Biochemist: The target is a phosphopantetheine-binding protein from Roseobacter.

Target sequence: MNHAHPAERSSDHLVDTAVARVCASVGLAPVKSNDTSLADHGLPSLQMAHLVLTLEELIGAEFTEDELALAHWRSPARIKAMLAQRMPPAALSDPHEENDPKGF

Starting minibinder: MSRSARRFKAILKMIASMDTQPLNNKQKLALAKEIIDIFEIFVKKNKPSSEEIEELKNILKFFLQKRFPDLDEEEKEEVEEAIEEAVKKVQ

A model of the two together, with the target as the first chain:
Amino acid sequence: MNHAHPAERSSDHLVDTAVARVCASVGLAPVKSNDTSLADHGLPSLQMAHLVLTLEELIGAEFTEDELALAHWRSPARIKAMLAQRMPPAALSDPHEENDPKGF
Amino acid sequence: MSRSARRFKAILKMIASMDTQPLNNKQKLALAKEIIDIFEIFVKKNKPSSEEIEELKNILKFFLQKRFPDLDEEEKEEVEEAIEEAVKKVQ
């Protein structure tokens, strides 16, 4: 086992939940890959706004103006990466550690 | 500009940046009302002050005027009435 792919965090699940809800609301198929462009998948721009508001509700926090820049919202991978920078792993809150994870 | 206003503008910018298929005016009215629904959701969750709600309302009005400039006067009145109704619901 040699891949360093990110472990599924609770925030990752919340992103998947939010994306699935907004896709379902407009009859789109579920997104299958984190790298899928949400625009290319067919998600309308209005539903991107719903996605933002839904995800804010699920995480219990407001995104900053900088976090609302479109580049962060182009794919599930981009959204998850943005949240990982803002919401540390559930074990401990340690936002400025080296990229070498340590338990609490 | 308030923090709520900057965040709401960013959400509207997101809506503006990703479109659009050609729409007829009935579809534009429907979309405008859906954007007004976004305003309603935003205000209900973020609980801005009454002064901030007025600021957000003016931002919304300007955005919709820019996005749908070819609505006729009756259609523009319908959009403005929908905005005022949404403001009443959130107060």

The structures are computed models, and every binding outcome is a prediction drawn from them, not a measurement.

Does changing the binder's Phe42 to Leu make it a weaker binder?

Structural biologist: Yes, it is predicted to be weaker. Phe42, on helix 2, grazes the target's Leu53, and the smaller leucine keeps no lasting contact. The binder's Ile38 also loses target Ala49, although its Asn46 gains a hydrogen bond to target Glu62. Looser packing nearby may be the cost in this sequence.

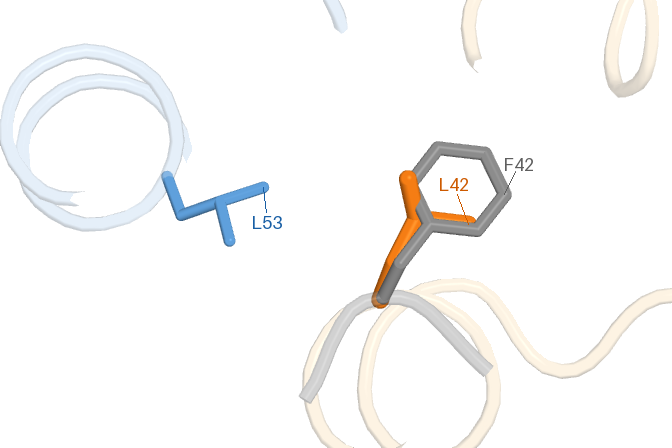
Phe42 to Leu beside target Leu53, with the old side chain gray, the new one orange and the target residue blue. Here and below, any dashes link polar atoms that lie close in one sampled model; the text follows the consensus of the predictions, so the two can differ.

Biochemist: Before I order Ser17 to Glu, does it hurt binding?

Structural biologist: No, it is predicted to help, and this design becomes the parent sequence. Either residue on helix 1 only brushes target Leu70, though the binder's Met14 now rests against that leucine. The glutamate's own contacts don't explain the gain.

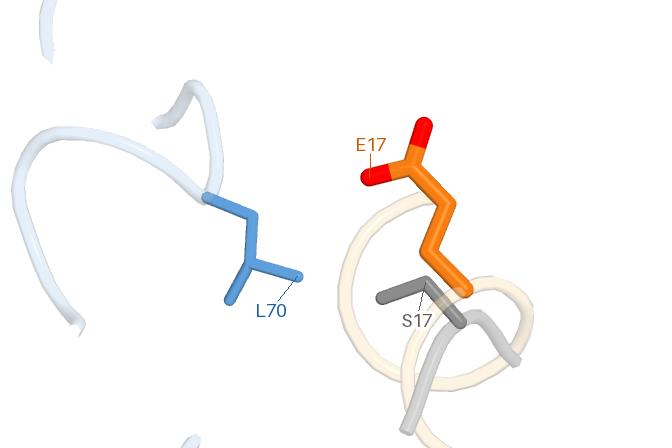
Ser17 to Glu, with target Leu70.

Biochemist: What consequence does Met14 to Ile have?

Structural biologist: Essentially none for predicted binding, so the parent sequence stays. Met14, on helix 1, nestles among the target's Met48, Val52, Leu68, Leu70 and Trp73. The shorter isoleucine reaches only Met48 and Leu70, yet apparently serves this hydrophobic patch adequately.

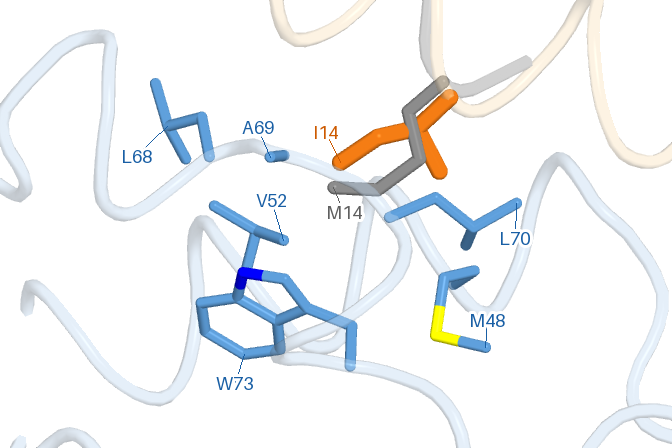
Met14 to Ile, with target Met48, Val52, Leu68, Leu70 and Trp73.

Biochemist: Does Ile15 to Ser leave affinity intact?

Structural biologist: No, predicted affinity drops sharply. Ile15, on helix 1, sits against target Ala49, whereas serine merely skims Ser45, Leu46 and Ala49. The binder's Ala10 and Met14 also lose target Glu65 and Leu68, respectively. A small polar side chain probably leaves this nonpolar spot poorly covered.

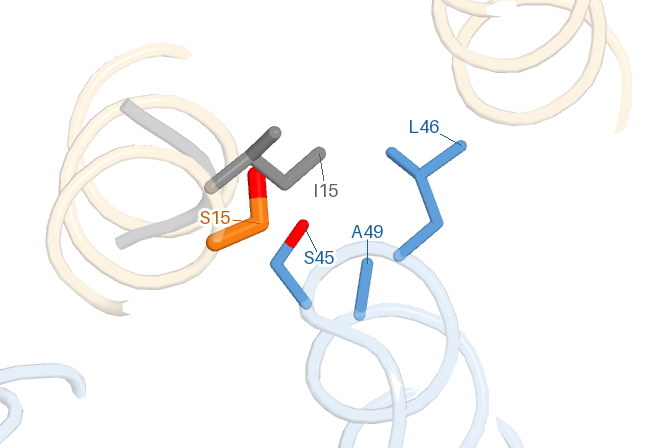
Ile15 to Ser, with target Ser45, Leu46 and Ala49.

Biochemist: Is binding diminished in the Asn46 to Leu design?

Structural biologist: No, modelled binding is about the same. Both side chains lie on helix 2 at the fringe of target Glu62, so there seems little to gain or lose. Asn46 stays.

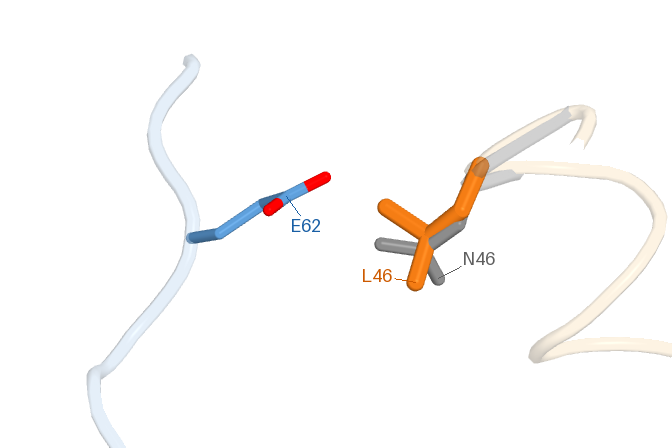
Asn46 to Leu, with target Glu62.

Biochemist: Would Ala10 to Arg compromise the binder's hold?

Structural biologist: Yes, severely, according to the prediction. Like alanine, arginine at this helix 1 position meets target Glu65 and Leu68, but the binder's Ile11 loses target Leu68 and its Met14 loses target Leu70. The bulk probably disturbs a close fit, and no salt bridge with Glu65 forms to compensate.

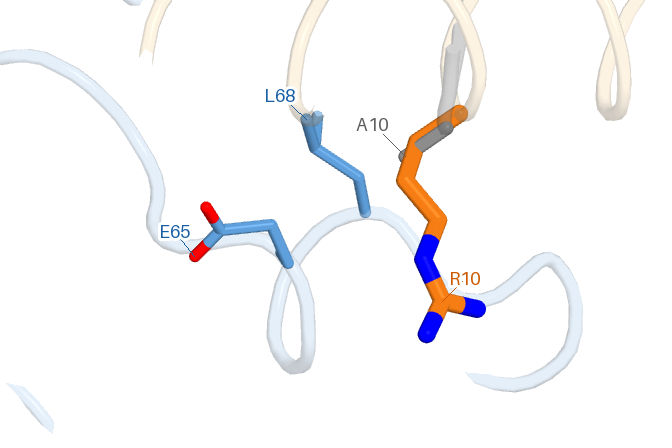
Ala10 to Arg, with target Glu65 and Leu68.

Biochemist: I wonder whether Lys45 to Tyr makes a weaker binder.

Structural biologist: Yes, the model has it weaker. Both residues lie against target Glu57 from helix 2, while the binder's Ala10 loses target Glu65. A rigid aromatic ring may suit this acidic edge less well than a flexible polar chain.

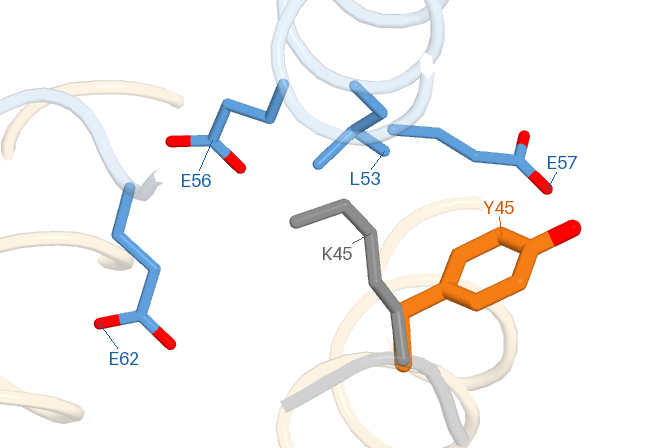
Lys45 to Tyr, with target Leu53, Glu56, Glu57 and Glu62.

Biochemist: If I put Met14 to Phe on the order sheet, does binding suffer?

Structural biologist: Yes, predicted binding suffers greatly. Phenylalanine keeps target Met48, Val52, Leu70 and Trp73 but loses Leu68. The binder's Ile11 also loses Leu68, and its Asp19 no longer hydrogen bonds to target Ser45. Since isoleucine is tolerated, the likely trouble is the ring's size and shape.

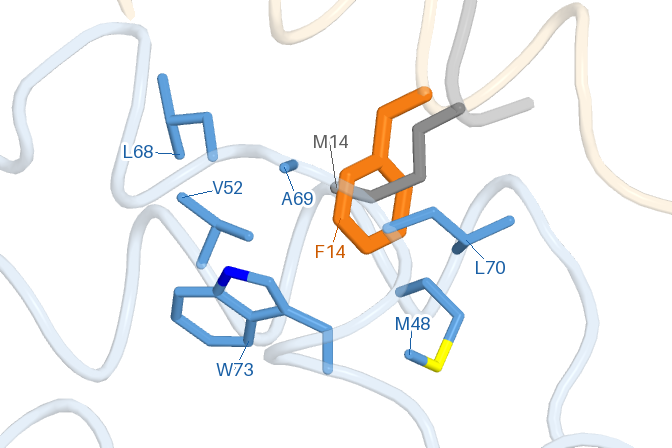
Met14 to Phe, with target Met48, Val52, Leu68, Leu70 and Trp73.

Biochemist: What does Ile41 to Arg do to binding?

Structural biologist: Predicted binding becomes stronger, and this design is the new parent sequence. Ile41, on helix 2, contacts only target Leu53. Arginine keeps that contact and adds hydrogen bonds to the target's Thr54 and His50, including the His50 backbone, plus a salt bridge to Glu57. Its long stem apparently does the isoleucine's job while its charged tip reaches polar partners.

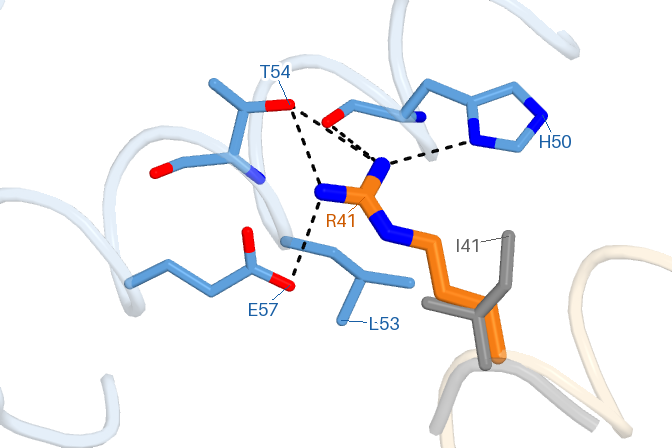
Ile41 to Arg, with target His50, Leu53, Thr54 and Glu57.

Biochemist: Is affinity intact after Ile11 to Val?

Structural biologist: Yes, computed affinity is intact, though no better, so Ile11 stays. On helix 1 it leans on target Leu68, while valine only grazes Ala49 and Leu68. A slightly smaller hydrophobic residue seems sufficient.

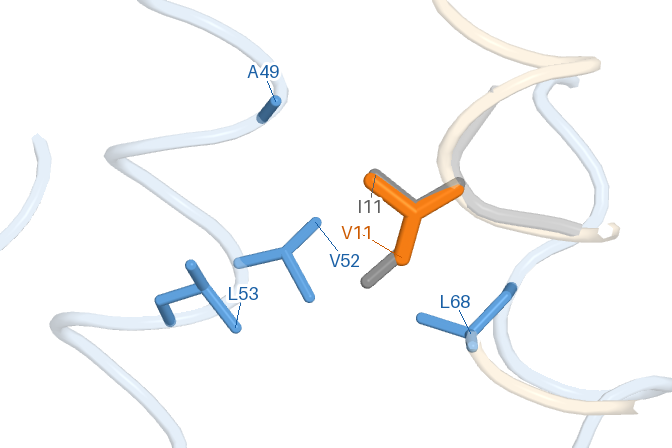
Ile11 to Val, with target Ala49, Val52, Leu53 and Leu68.

Biochemist: Does Arg3 to Ile diminish binding?

Structural biologist: No, it is predicted to be undiminished. Arg3, early in helix 1, forms a salt bridge with target Glu62, and isoleucine finds no lasting partner. That bridge appears dispensable, as exposed ones often are. The parent sequence is kept.

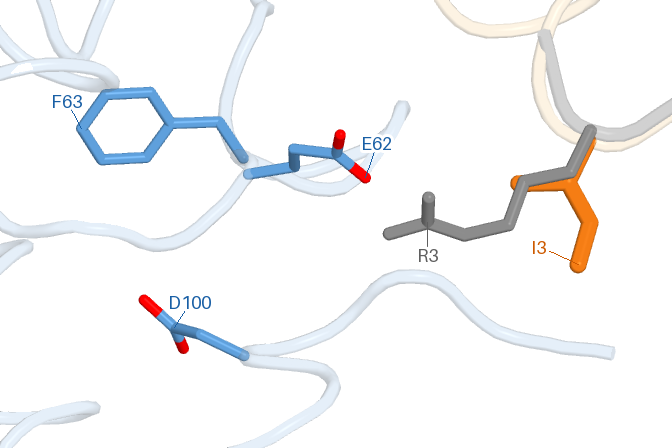
Arg3 to Ile, with target Glu62, Phe63 and Asp100.

Biochemist: Would Asp19 to Gln loosen the hold?

Structural biologist: Unlikely; the modelled hold stays the same. Asp19, in the loop after helix 1, hydrogen bonds to target Ser45, which glutamine hardly reaches. The bond probably adds little, and the change is not carried forward.

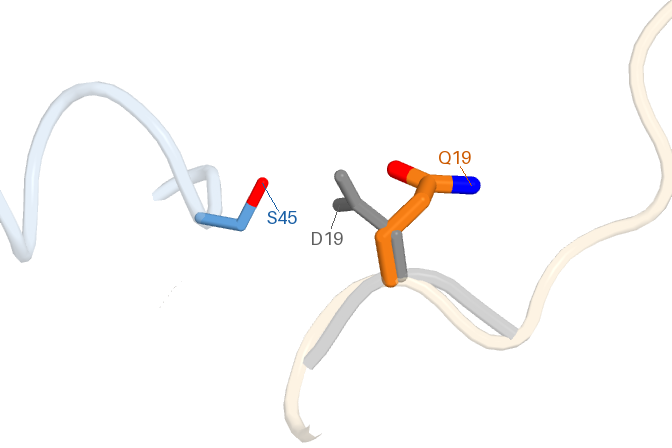
Asp19 to Gln, with target Ser45.

Biochemist: Might Asn25 to Gln give a weaker binder?

Structural biologist: Not weaker, just equivalent in the prediction. Neither amide engages the target from this part of helix 2, and Asn25 remains.

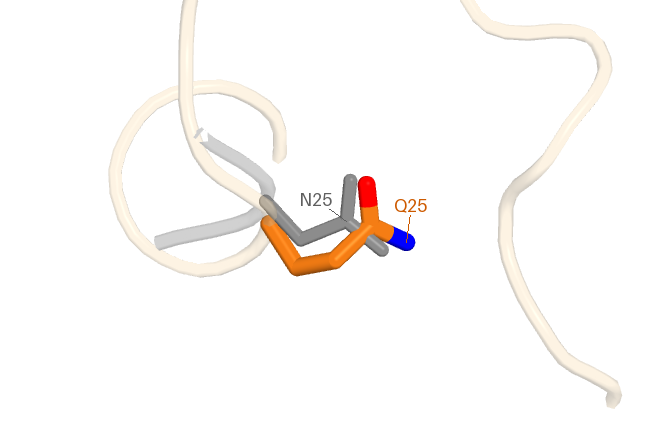
Asn25 to Gln, with no target residue near enough to draw.

Biochemist: Before I order Asn46 to Gln, does it hurt?

Structural biologist: No, it is predicted to be essentially neutral. The longer amide turns a glancing contact with target Glu62 into a hydrogen bond, but the binder's Arg7 loses its salt bridge to that same glutamate. The effects may cancel, and the parent sequence stands.

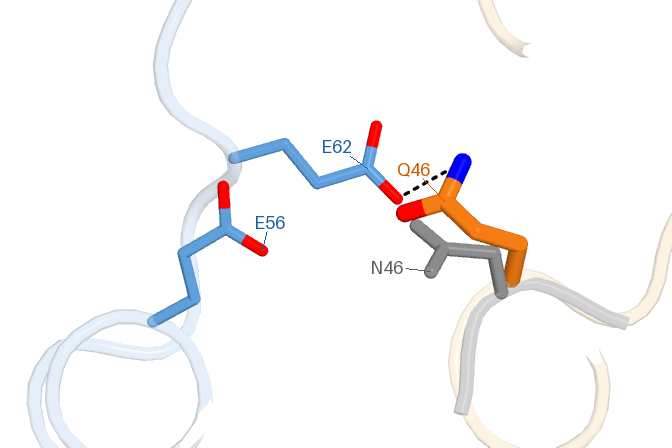
Asn46 to Gln, with target Glu56 and Glu62.

Biochemist: What follows from Phe42 to Tyr?

Structural biologist: Computed binding is about unchanged, so Phe42 stays. Either ring just skims target Leu53, and the added hydroxyl finds no partner on the target.

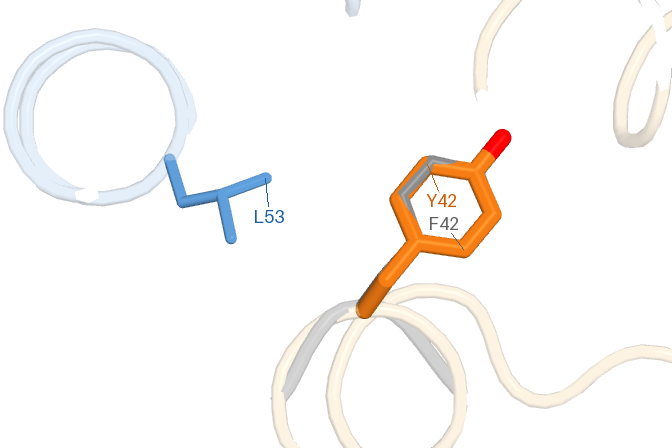
Phe42 to Tyr, with target Leu53.

Biochemist: Does Ile38 to Thr preserve affinity?

Structural biologist: No, predicted affinity drops. Ile38, on helix 2, covers the target's Leu46, Ala49 and His50. Threonine trades that for a hydrogen bond to His50, while the binder's Arg41 loses its own bonds to that histidine. The new bond probably cannot repay those losses.

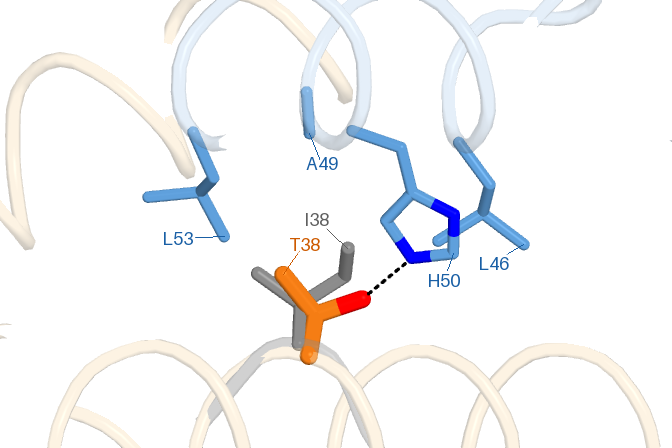
Ile38 to Thr, with target Leu46, Ala49, His50 and Leu53.

Biochemist: Is binding diminished by Phe42 to Leu in the current parent sequence?

Structural biologist: No, this time predicted binding holds level, though the change isn't kept. Both residues brush target Leu53. The binder's Lys45 loses that leucine, and its Asn46 gains a hydrogen bond to target Glu62. With Glu17 and Arg41 now present, the binder may depend less on Phe42.

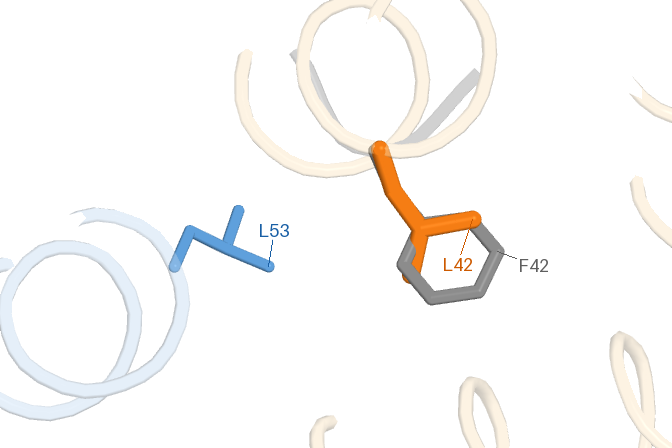
Phe42 to Leu, with target Leu53.

Biochemist: Would Lys45 to Gln compromise the hold?

Structural biologist: Unlikely; the hold is expected to stay the same, and Lys45 remains. It now lies along target Leu53, Glu56 and Glu57, forming a salt bridge with Glu56. Glutamine keeps Leu53 and Glu57 and hydrogen bonds to the Leu53 backbone, suggesting that the charge is optional.

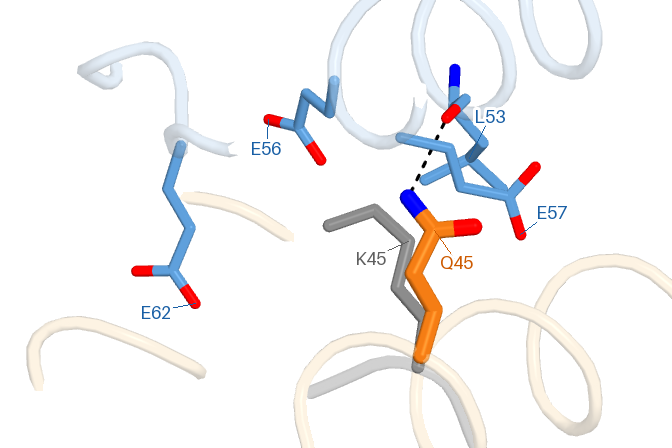
Lys45 to Gln, with target Leu53, Glu56, Glu57 and Glu62.

Biochemist: Can you tell me whether Glu34 to Ser weakens the binder?

Structural biologist: It is predicted to be equivalent, so Glu34 stays. Both residues contact target Leu46 from helix 2. The binder's Ile15 and Ile38 lose touch with that leucine, apparently at little cost.

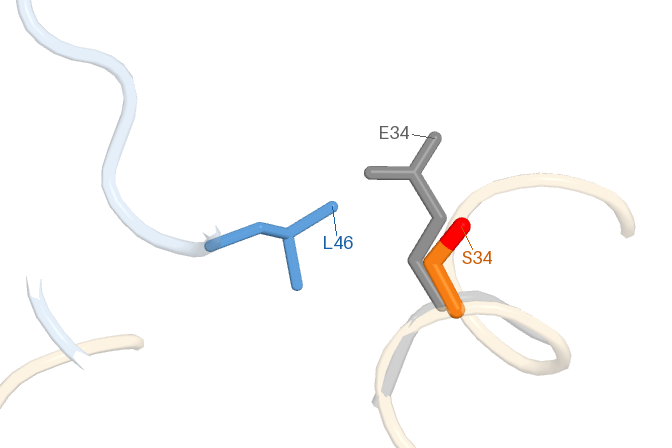
Glu34 to Ser, with target Leu46.

Biochemist: Which design comes out best overall?

Structural biologist: The one carrying Ser17 to Glu and Ile41 to Arg. It is predicted to bind better than the start, with a confidently modelled interface.

Final sequence: MSRSARRFKAILKMIAEMDTQPLNNKQKLALAKEIIDIFERFVKKNKPSSEEIEELKNILKFFLQKRFPDLDEEEKEEVEEAIEEAVKKVQ

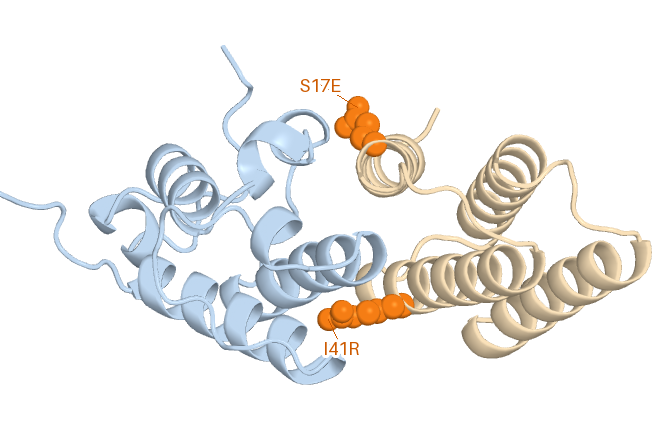
The final complex, with the target pale blue, the binder pale orange, and the changed side chains, Glu17 and Arg41, as orange spheres.

Biochemist: So what does this target want from a binder?

Structural biologist: The predictions favor a closely fitted hydrophobic center. On the binder, that means a small residue at position 10 against target Leu68, methionine or isoleucine at 14 against target Met48 and Leu70, and isoleucines at 15 and 38 over target Ala49.

Around that center, they favor Arg41 reaching target His50, Thr54 and Glu57, and a flexible polar residue at 45. Glu17 is favored for unclear reasons. The binder's Arg6 and Arg7 pair with target glutamates, though no design tests them, while positions 3, 11, 19, 25, 34 and 46 tolerate the changes tried.

The predictions argue against arginine's bulk at 10, aromatic rings at 14 or 45, and small polar residues at 15 or 38. Leucine at 42 calls for caution, since its effect depends on the rest of the sequence.